Nanobody variants against ribosome-binding factor A

The target is ribosome-binding factor A from Candidatus Niyogibacteria; the sequence shown may be one domain of it.

Target sequence: MANAKRSERAQTLILKLAADFIERDINPKETVTTVTRVELSPGMKEARVFISVWPDSREPEVLGLLKEAKRDFYEYMKKNFKIKYMPVFDFKADGGERARQKIEEILKNSK

Starting nanobody, numbered sequentially along the chain: QVQLVETGGGLVQAGGSLRLSCAASGSLSNIRGMGWFRQAPGKEREFVATILLSGGTTYYADSVKGRFTISRDNGKNMVYLQMHSLKPEDTAIYYCAASLRYKYDPADAYDYWGQGTQVTVSS

Structure prediction before any mutation:
Amino acid sequence: MANAKRSERAQTLILKLAADFIERDINPKETVTTVTRVELSPGMKEARVFISVWPDSREPEVLGLLKEAKRDFYEYMKKNFKIKYMPVFDFKADGGERARQKIEEILKNSK
Amino acid sequence: QVQLVETGGGLVQAGGSLRLSCAASGSLSNIRGMGWFRQAPGKEREFVATILLSGGTTYYADSVKGRFTISRDNGKNMVYLQMHSLKPEDTAIYYCAASLRYKYDPADAYDYWGQGTQVTVSS
Repeated sequence: MANAKRSERAQTLILKLAADFIERDINPKETVTTVTRVELSPGMKEARVFISVWPDSREPEVLGLLKEAKRDFYEYMKKNFKIKYMPVFDFKADGGERARQKIEEILKNSK
Repeated sequence: QVQLVETGGGLVQAGGSLRLSCAASGSLSNIRGMGWFRQAPGKEREFVATILLSGGTTYYADSVKGRFTISRDNGKNMVYLQMHSLKPEDTAIYYCAASLRYKYDPADAYDYWGQGTQVTVSS
């Protein structure tokens, strides 16, 4: 049974690999997609990968592209994430993190 | 290993219609999207439209939305661009392109290109 530190390391690696996949294969021009966090179920059977997309009007599009790419993402993870039992992946919008990021962008641009 | 051949270009008056066709052959199993780009003289190649082959989802550049329709014929490896309400600014060489990726609008995401077909819209 994985302890909290092992689960945290798995979440961090899944986050990095998902971010790399999105940047290379998914993200359209003039958008910023951030993988904000990963939730793992007990025994790492399921992984929810949360994203935030800017501008937020493009978020349904990015989620749609990820839905079409679900099998390819699973195969990518099989090659790059060394684990005995691969979780089932699901991509979700992170509404709270997107709101925080929008606030931060507004503050940076008001300089 | 993938060949793309465009047909259907030509001269048309403003407000007119044309239909471009792209025939794909070769090793097609890894292609995720097919689409159209265009390049006017002195300008960079720009995205026009793409269709994703798994789900049939379509994407359009803002400049062509509502006027152009991309479609495919599943059984014949054909992709079409139906163009209506053509404007002089639509004048360009139109290229069929195929991608191994899901991102659709940067030209460098496309691995295979046709030779292009000229579309000229007179005012």

The structures and the verdicts on binding here are all computed, and no experiment stands behind them.

Relative to the baseline, here the starting nanobody, the variant carrying R32A and S54Y is predicted to associate far more weakly with the target. In the baseline, Arg32 in the binder's CDR1 forms a salt bridge with the target's Asp72, and Ser54 in CDR2 hydrogen-bonds to the target's Glu68. The variant has no reliably predicted binding pose, so its new contacts can't be read. Alanine has no charge to pair with Asp72, which probably contributes, but the two mutations aren't separated. The baseline stays as it was.

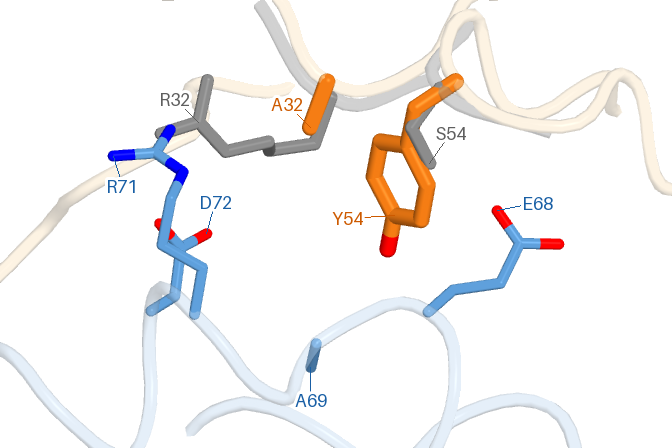
R32A and S54Y, with the variant laid onto the earlier design's pose: old side chains in gray, new ones in orange, and target residues Glu68, Ala69, Arg71 and Asp72 in blue. Here and below, any dashes link polar atoms that lie close in one sampled model; the text goes by what most predictions agree on, which may be fewer bonds.

Carrying S54V, T57S and K103S, the complex is predicted to be less stable than the baseline. Ser54 and Thr57, both in CDR2, each hydrogen-bond to Glu68. Val54 is left with only marginal contact there, while Ser57 keeps the bond. In CDR3, Lys103 lies against Arg24, Asp25, Ile26 and Asn27, and its side chain bonds to the backbone of Glu23; Ser103 has only slight contact with Asn27 and Pro28. The likeliest reason is that serine is too short to replace lysine's reach, though the mutations were made together. None is kept.

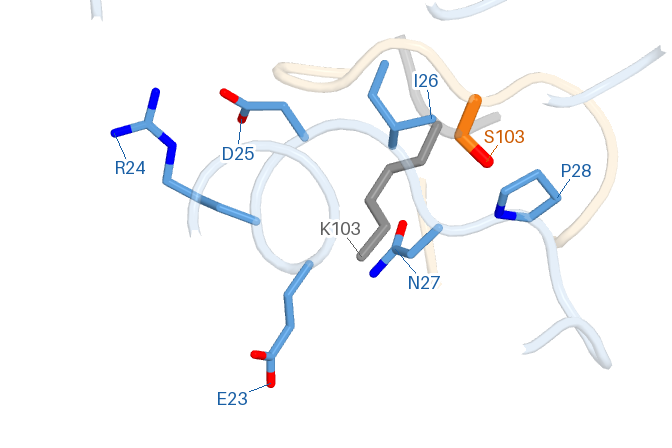
K103S beside target residues Glu23, Arg24, Asp25, Ile26, Asn27 and Pro28.

The predicted consequence of Y102D and K103W is much weaker binding. Both positions are in CDR3. Tyr102 sits against Ile26, Glu68, Ala69 and Asp72, with hydrogen bonds to Asp72 and to the backbones of Asp25 and Glu68. Lys103 covers the neighboring stretch from Glu23 to Asn27. With both replaced, the model can't settle on a pose. Asp102 would bring a negative charge close to Glu68 and Asp72, so repulsion is a plausible cause, but Trp103 may matter as well. The baseline is unchanged.

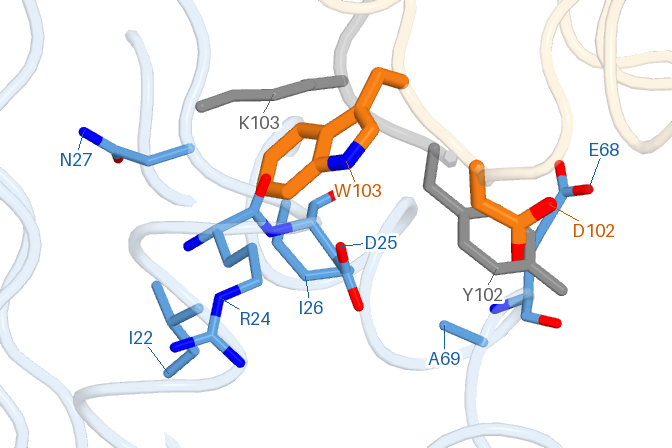
Y102D and K103W, with the variant laid onto the earlier design's pose, near target residues Ile22, Arg24, Asp25, Ile26, Asn27, Glu68 and Ala69.

Bearing Y102H, K103N and Y104K, the binder is predicted to bind the target much less strongly. These mutations rewrite three consecutive CDR3 residues. Besides the contacts of Tyr102 and Lys103 already described, Tyr104 packs against Pro28, Glu61 and Leu65 and hydrogen-bonds to Arg58 and Glu61. No dependable pose is predicted for the variant. One likely factor is the loss of two aromatic side chains from a surface that includes Ile26 and Leu65, but the contributions can't be divided. The baseline carries on without these mutations.

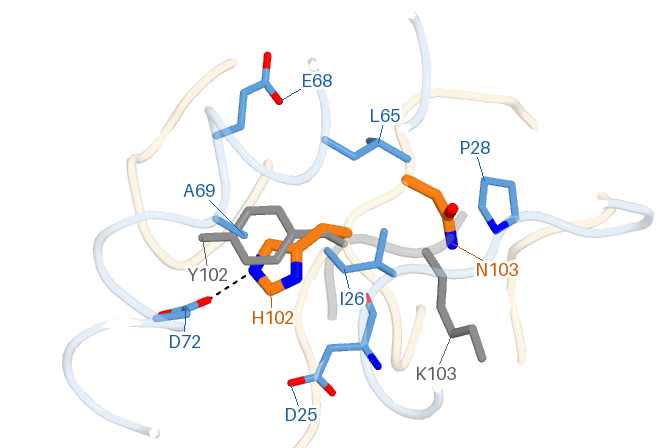
Y102H and K103N beside target residues Asp25, Ile26, Pro28, Leu65, Glu68, Ala69 and Asp72.

In the D105W variant, the binder's predicted hold on the target is much weaker. Asp105, in CDR3, lies against Pro28 and Lys29, and its side chain hydrogen-bonds to the backbone of Lys29. The pose is lost with tryptophan in its place. As this is a single mutation, the effect belongs to position 105: a large, uncharged ring probably can't stand in for a small acidic side chain beside Lys29. Asp105 stays in the baseline.

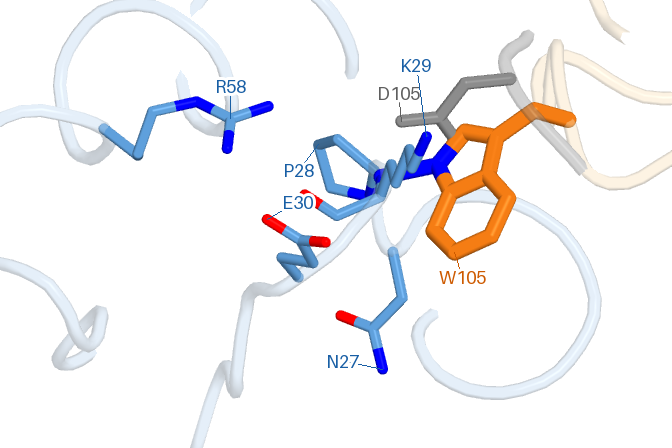
D105W beside target residues Asn27, Pro28, Lys29, Glu30 and Arg58.

It seems that the variant with Y59R and R101H binds the target less strongly than the baseline, as far as prediction goes. Tyr59 in CDR2 packs against Glu61 and Leu65, whereas Arg59 has only faint contact with Glu61. In CDR3, Arg101 packs against Asp25; His101 does the same and adds a hydrogen bond to it. Arg32 also gains packing against Asp72. The contacts therefore point to position 59, where a charged side chain is probably a poor partner for Leu65, but the pair isn't separated. Neither mutation is kept.

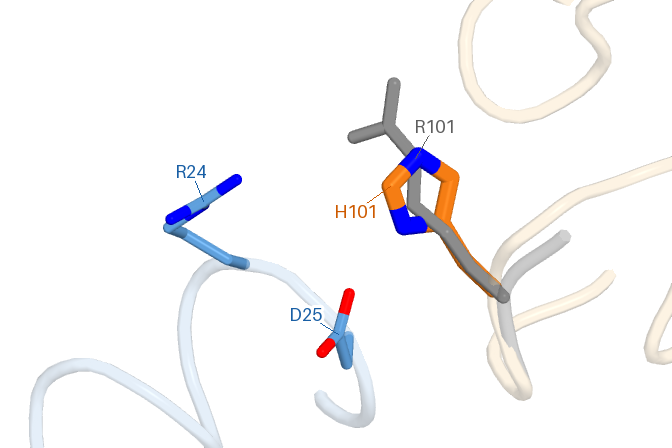
R101H beside target residues Arg24 and Asp25.

Relative to the baseline, the Y104A variant is predicted to associate far more weakly with the target. Tyr104 contributes packing against Pro28, Glu61 and Leu65, plus hydrogen bonds to Arg58 and Glu61. The variant has no trustworthy pose. Alanine is the only change, and the probable reason is its size: it removes most of the side chain and leaves little to fill the space. Tyr104 remains.

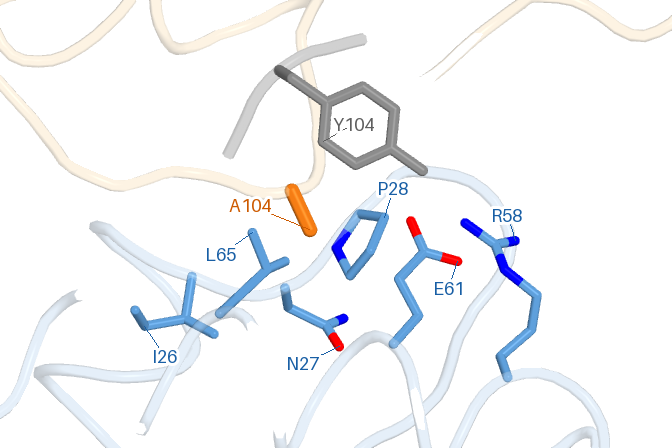
Y104A, with the variant laid onto the earlier design's pose, near target residues Ile26, Asn27, Pro28, Arg58, Glu61 and Leu65.

Carrying G55S, the complex is predicted to be more stable than the baseline. Gly55, in CDR2, hydrogen-bonds to Glu68 through its backbone. Ser55 keeps that bond and adds one from its side chain, while Thr57 loses its own bond to Glu68. The added hydroxyl, a polar group facing an acidic residue, is the likely source of the gain. G55S is carried into the new baseline.

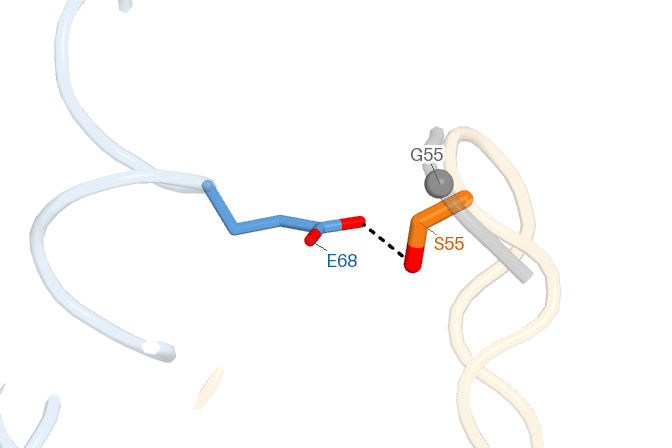
G55S beside target residue Glu68.

The predicted consequence of L52P, S54T and D105K is much weaker binding. Leu52 packs against Glu68 and Ser54 hydrogen-bonds to it, both from CDR2; Asp105 works at Pro28 and Lys29 from CDR3. The model finds no convincing pose for the combination. Lys105 would place a positive charge near the target's Lys29, a likely source of repulsion, but the changes in CDR2 could also contribute. The baseline still differs from the start only by G55S.

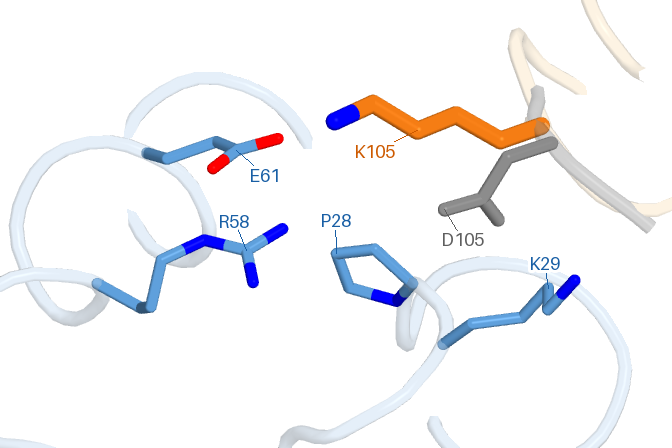
D105K, with the variant laid onto the earlier design's pose, near target residues Pro28, Lys29, Arg58 and Glu61.

Bearing S54F, Y102L and Y104I, the binder is predicted to bind the target much less strongly. The baseline has Ser54 bonded to Glu68, Tyr102 spread over Ile26, Glu68, Ala69 and Asp72, and Tyr104 touching Pro28 and Glu61 with hydrogen bonds to Arg58 and Glu61. The variant's pose is too uncertain to interpret. Leucine and isoleucine can't make the side-chain hydrogen bonds of the tyrosines they replace, which may be part of the cause. No single mutation can be blamed, and none is adopted.

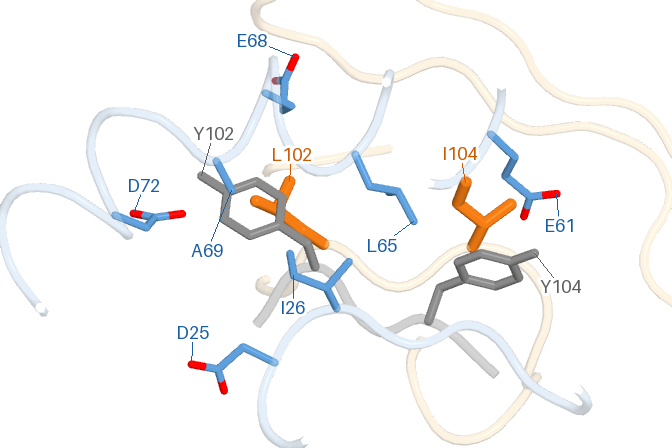
Y102L and Y104I beside target residues Asp25, Ile26, Glu61, Leu65, Glu68, Ala69 and Asp72.

In the variant with Y102Q and D105Y, the binder's predicted hold on the target is much weaker. Tyr102 combines broad packing with hydrogen bonds around Asp25, Glu68 and Asp72, and Asp105 contacts Pro28 and Lys29. Neither replacement has a well-defined placement. Gln102 is polar but lacks an aromatic ring, which probably makes it a poor cover for Ile26 and Ala69; how much Tyr105 adds to the loss is unknown. The baseline keeps Tyr102 and Asp105.

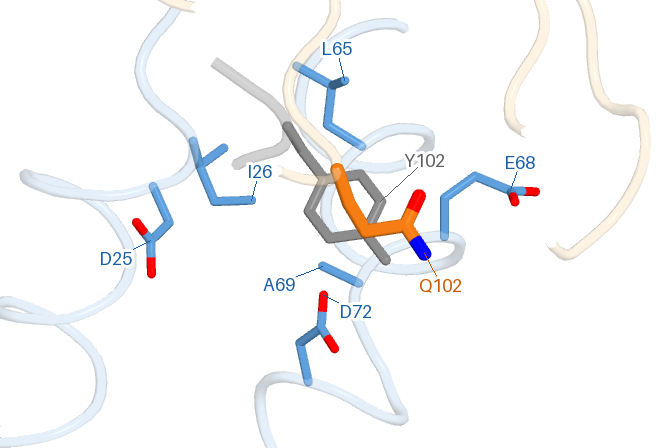
Y102Q beside target residues Asp25, Ile26, Leu65, Glu68, Ala69 and Asp72.

It seems that the variant with R32K, S55P and Y102D binds the target much less strongly than the baseline, again by prediction. Arg32 pairs with Asp72, Ser55 bonds to Glu68 through both backbone and side chain, and Tyr102 lies between those two acidic residues and Ile26. The interface can't be modelled with confidence once all three change. Lys32 retains the positive charge, so the more obvious mismatch is Asp102 near Glu68 and Asp72, though Pro55 also lacks serine's hydroxyl. The baseline is untouched.

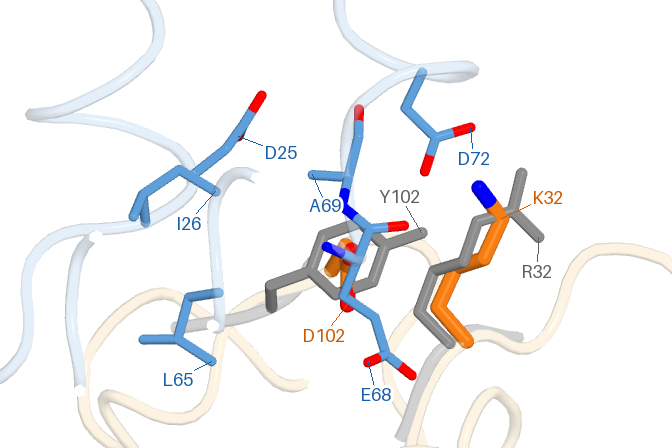
R32K and Y102D, with the variant laid onto the earlier design's pose, near target residues Asp25, Ile26, Leu65, Glu68, Ala69 and Asp72.

Relative to the baseline, the variant carrying K103R, Y104I and A107P is predicted to associate more strongly with the target. All three mutations are in CDR3. Arg103 still packs along Asp25, Ile26 and Asn27, adds Arg24, and its side chain now bonds to the backbone of Asn27 instead of Glu23; the backbone bond to Asp25 is absent from this pose. Ile104 gives up tyrosine's hydrogen bonds and packs against Leu65. Position 107 has no steady target contact before or after. Nearby, Tyr102 reaches Leu65, Pro106 gains Pro28, and Asp105 loses Pro28 but forms a salt bridge with Arg58. That attraction between opposite charges may help offset the lost bonds, but the gain belongs to the set. All three join G55S in the baseline.

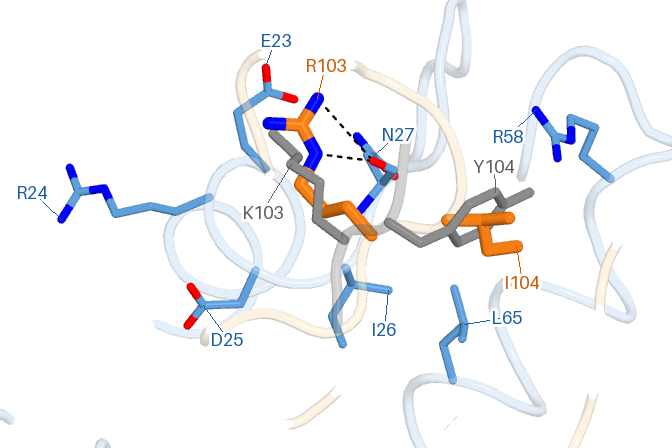
K103R and Y104I beside target residues Glu23, Arg24, Asp25, Ile26, Asn27, Arg58 and Leu65.

Carrying L100R and P106V, the complex is predicted to be more stable than the baseline. In CDR3, position 100 has no steady target contact with either residue, and Val106 packs against Pro28 and Lys29 just as Pro106 did. The differences lie nearby: Arg101 gains a side-chain bond to the backbone of Arg24, Asp105 regains Pro28, and Ile104 loses Leu65. These contacts don't clearly explain the improvement, nor show which mutation matters. Both are kept.

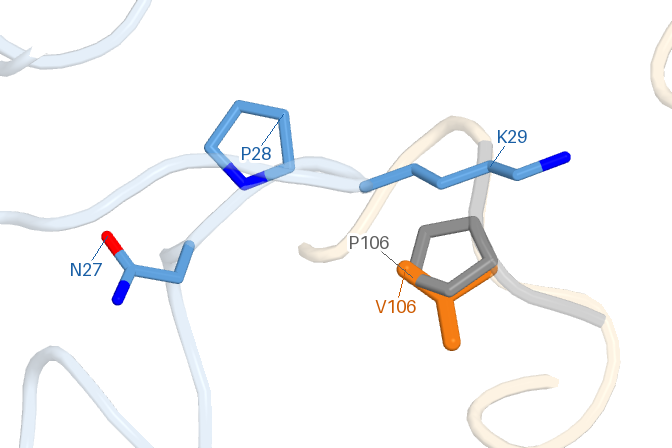
P106V beside target residues Asn27, Pro28 and Lys29.

The predicted consequence of S55T and Y102F is much weaker binding. Here the pose can be read. Thr55 packs against Glu68 but loses both of serine's hydrogen bonds. Phe102 keeps the backbone bond to Asp25 and most of the packing, yet loses Leu65 and the hydrogen bond to Asp72. Ser54 and Tyr59 gain bonds to Glu68 and Glu61, while Leu52, Tyr59 and Asp105 each lose a packing contact. Phenylalanine has no hydroxyl to bond with Asp72, a probable part of the cost, but the share due to Thr55 is unresolved. The baseline retains Ser55 and Tyr102.

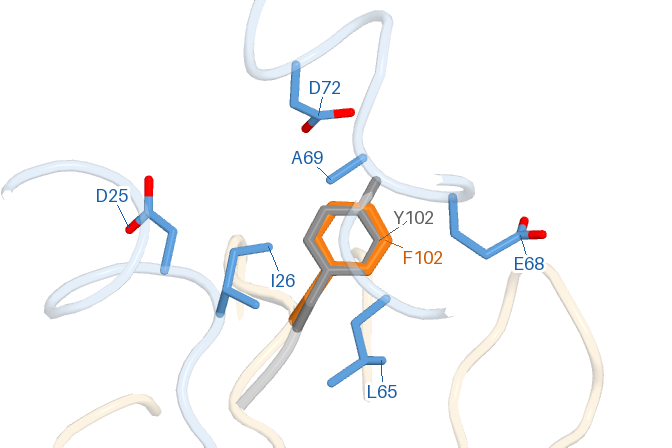
Y102F beside target residues Asp25, Ile26, Leu65, Glu68, Ala69 and Asp72.

Bearing L52I, Y102L and R103Y, the binder is predicted to bind the target much less strongly. Leu52 packs against Glu68, Tyr102 covers Ile26, Leu65 and Ala69 and bonds to Asp72, and Arg103 runs from Arg24 to Asn27, with its backbone bond to Asp25 present in this baseline. No firm pose emerges for the variant. Tyr103 lacks the positive charge that arginine places near Asp25, a possible reason among several. The three mutations are dropped.

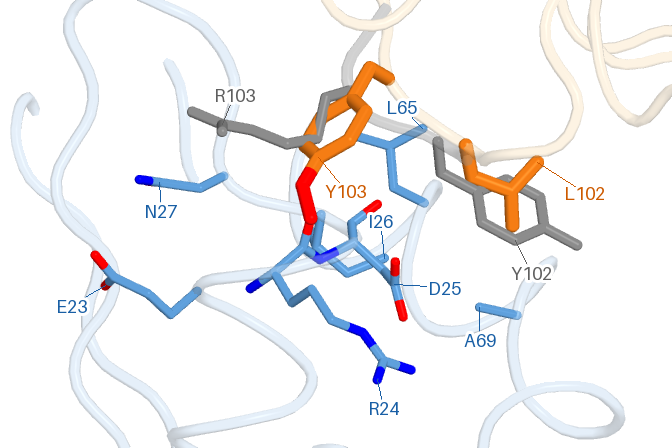
Y102L and R103Y beside target residues Glu23, Arg24, Asp25, Ile26, Asn27, Leu65 and Ala69.

In the Y59L variant, the binder's predicted hold on the target is much weaker. Tyr59 packs against Glu61 and Leu65, but Leu59 makes no steady contact with the target. Ser54 gains a bond to Glu68, and Val106 loses Pro28. With only one mutation, the loss traces to position 59: leucine is hydrophobic but smaller and not aromatic, so it probably can't cover the same surface. Tyr59 stays.

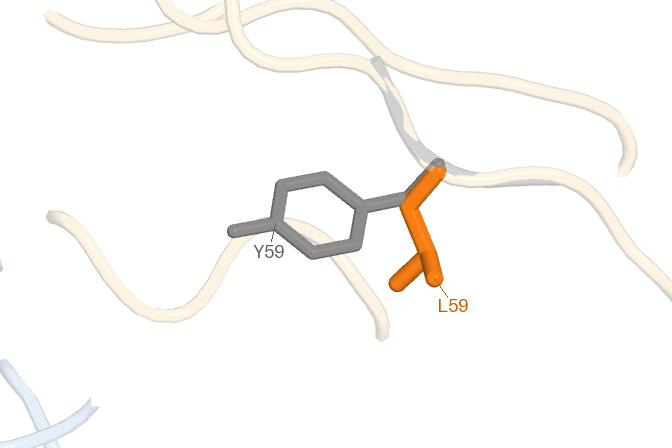
Y59L, with the old binder laid onto the new pose, where no target residue is close enough to be drawn.

The best design overall is therefore the baseline with G55S, L100R, K103R, Y104I, P106V and A107P, predicted to bind far more strongly than the starting nanobody.

Final nanobody: QVQLVETGGGLVQAGGSLRLSCAASGSLSNIRGMGWFRQAPGKEREFVATILLSSGTTYYADSVKGRFTISRDNGKNMVYLQMHSLKPEDTAIYYCAASRRYRIDVPDAYDYWGQGTQVTVSS

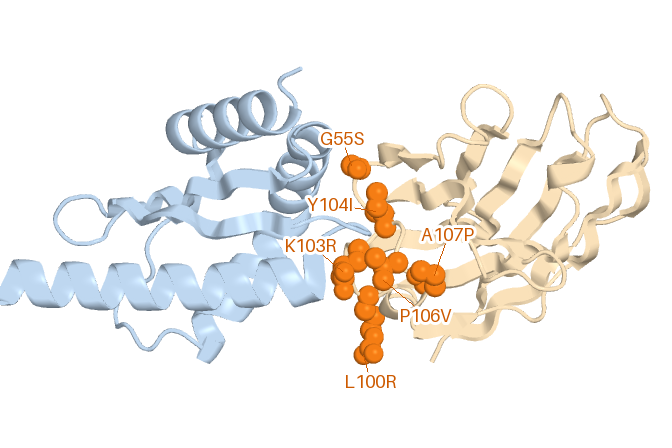
The whole final complex, with the target in pale blue, the binder in pale orange, and the side chains that differ from the start as orange spheres.

What the predictions favor is a CDR3 that lies along the target from Arg24 to Lys29 and reaches Glu68 and Asp72, supported by CDR2. Tyr102 is central: it needs both an aromatic ring and a hydroxyl, and every replacement accompanied a large loss, though never alone. Position 103 favors a long, positively charged side chain; Lys and Arg both serve, while Ser, Trp, Asn and Tyr appear only in weaker combinations. Position 105 favors Asp, near Lys29 and Arg58. Trp fails there alone, and Lys and Tyr fail in company.

In CDR2, Tyr59 should stay aromatic, since Leu alone is costly. Ser55 suits Glu68 better than Gly does, while Pro and Thr there appear only in losing sets. Keeping Leu52, Ser54 and, in CDR1, Arg32 is the cautious choice, as their replacements were never tested alone. Position 104 needs bulk: Ala alone fails, and Ile is accepted in one set but not in another. Val106 keeps proline's contacts, and the benefits of Arg100 and Pro107 remain unexplained. Above all, avoid acidic side chains facing Glu68 and Asp72, a basic one beside Lys29, and small replacements for the large CDR3 contact residues.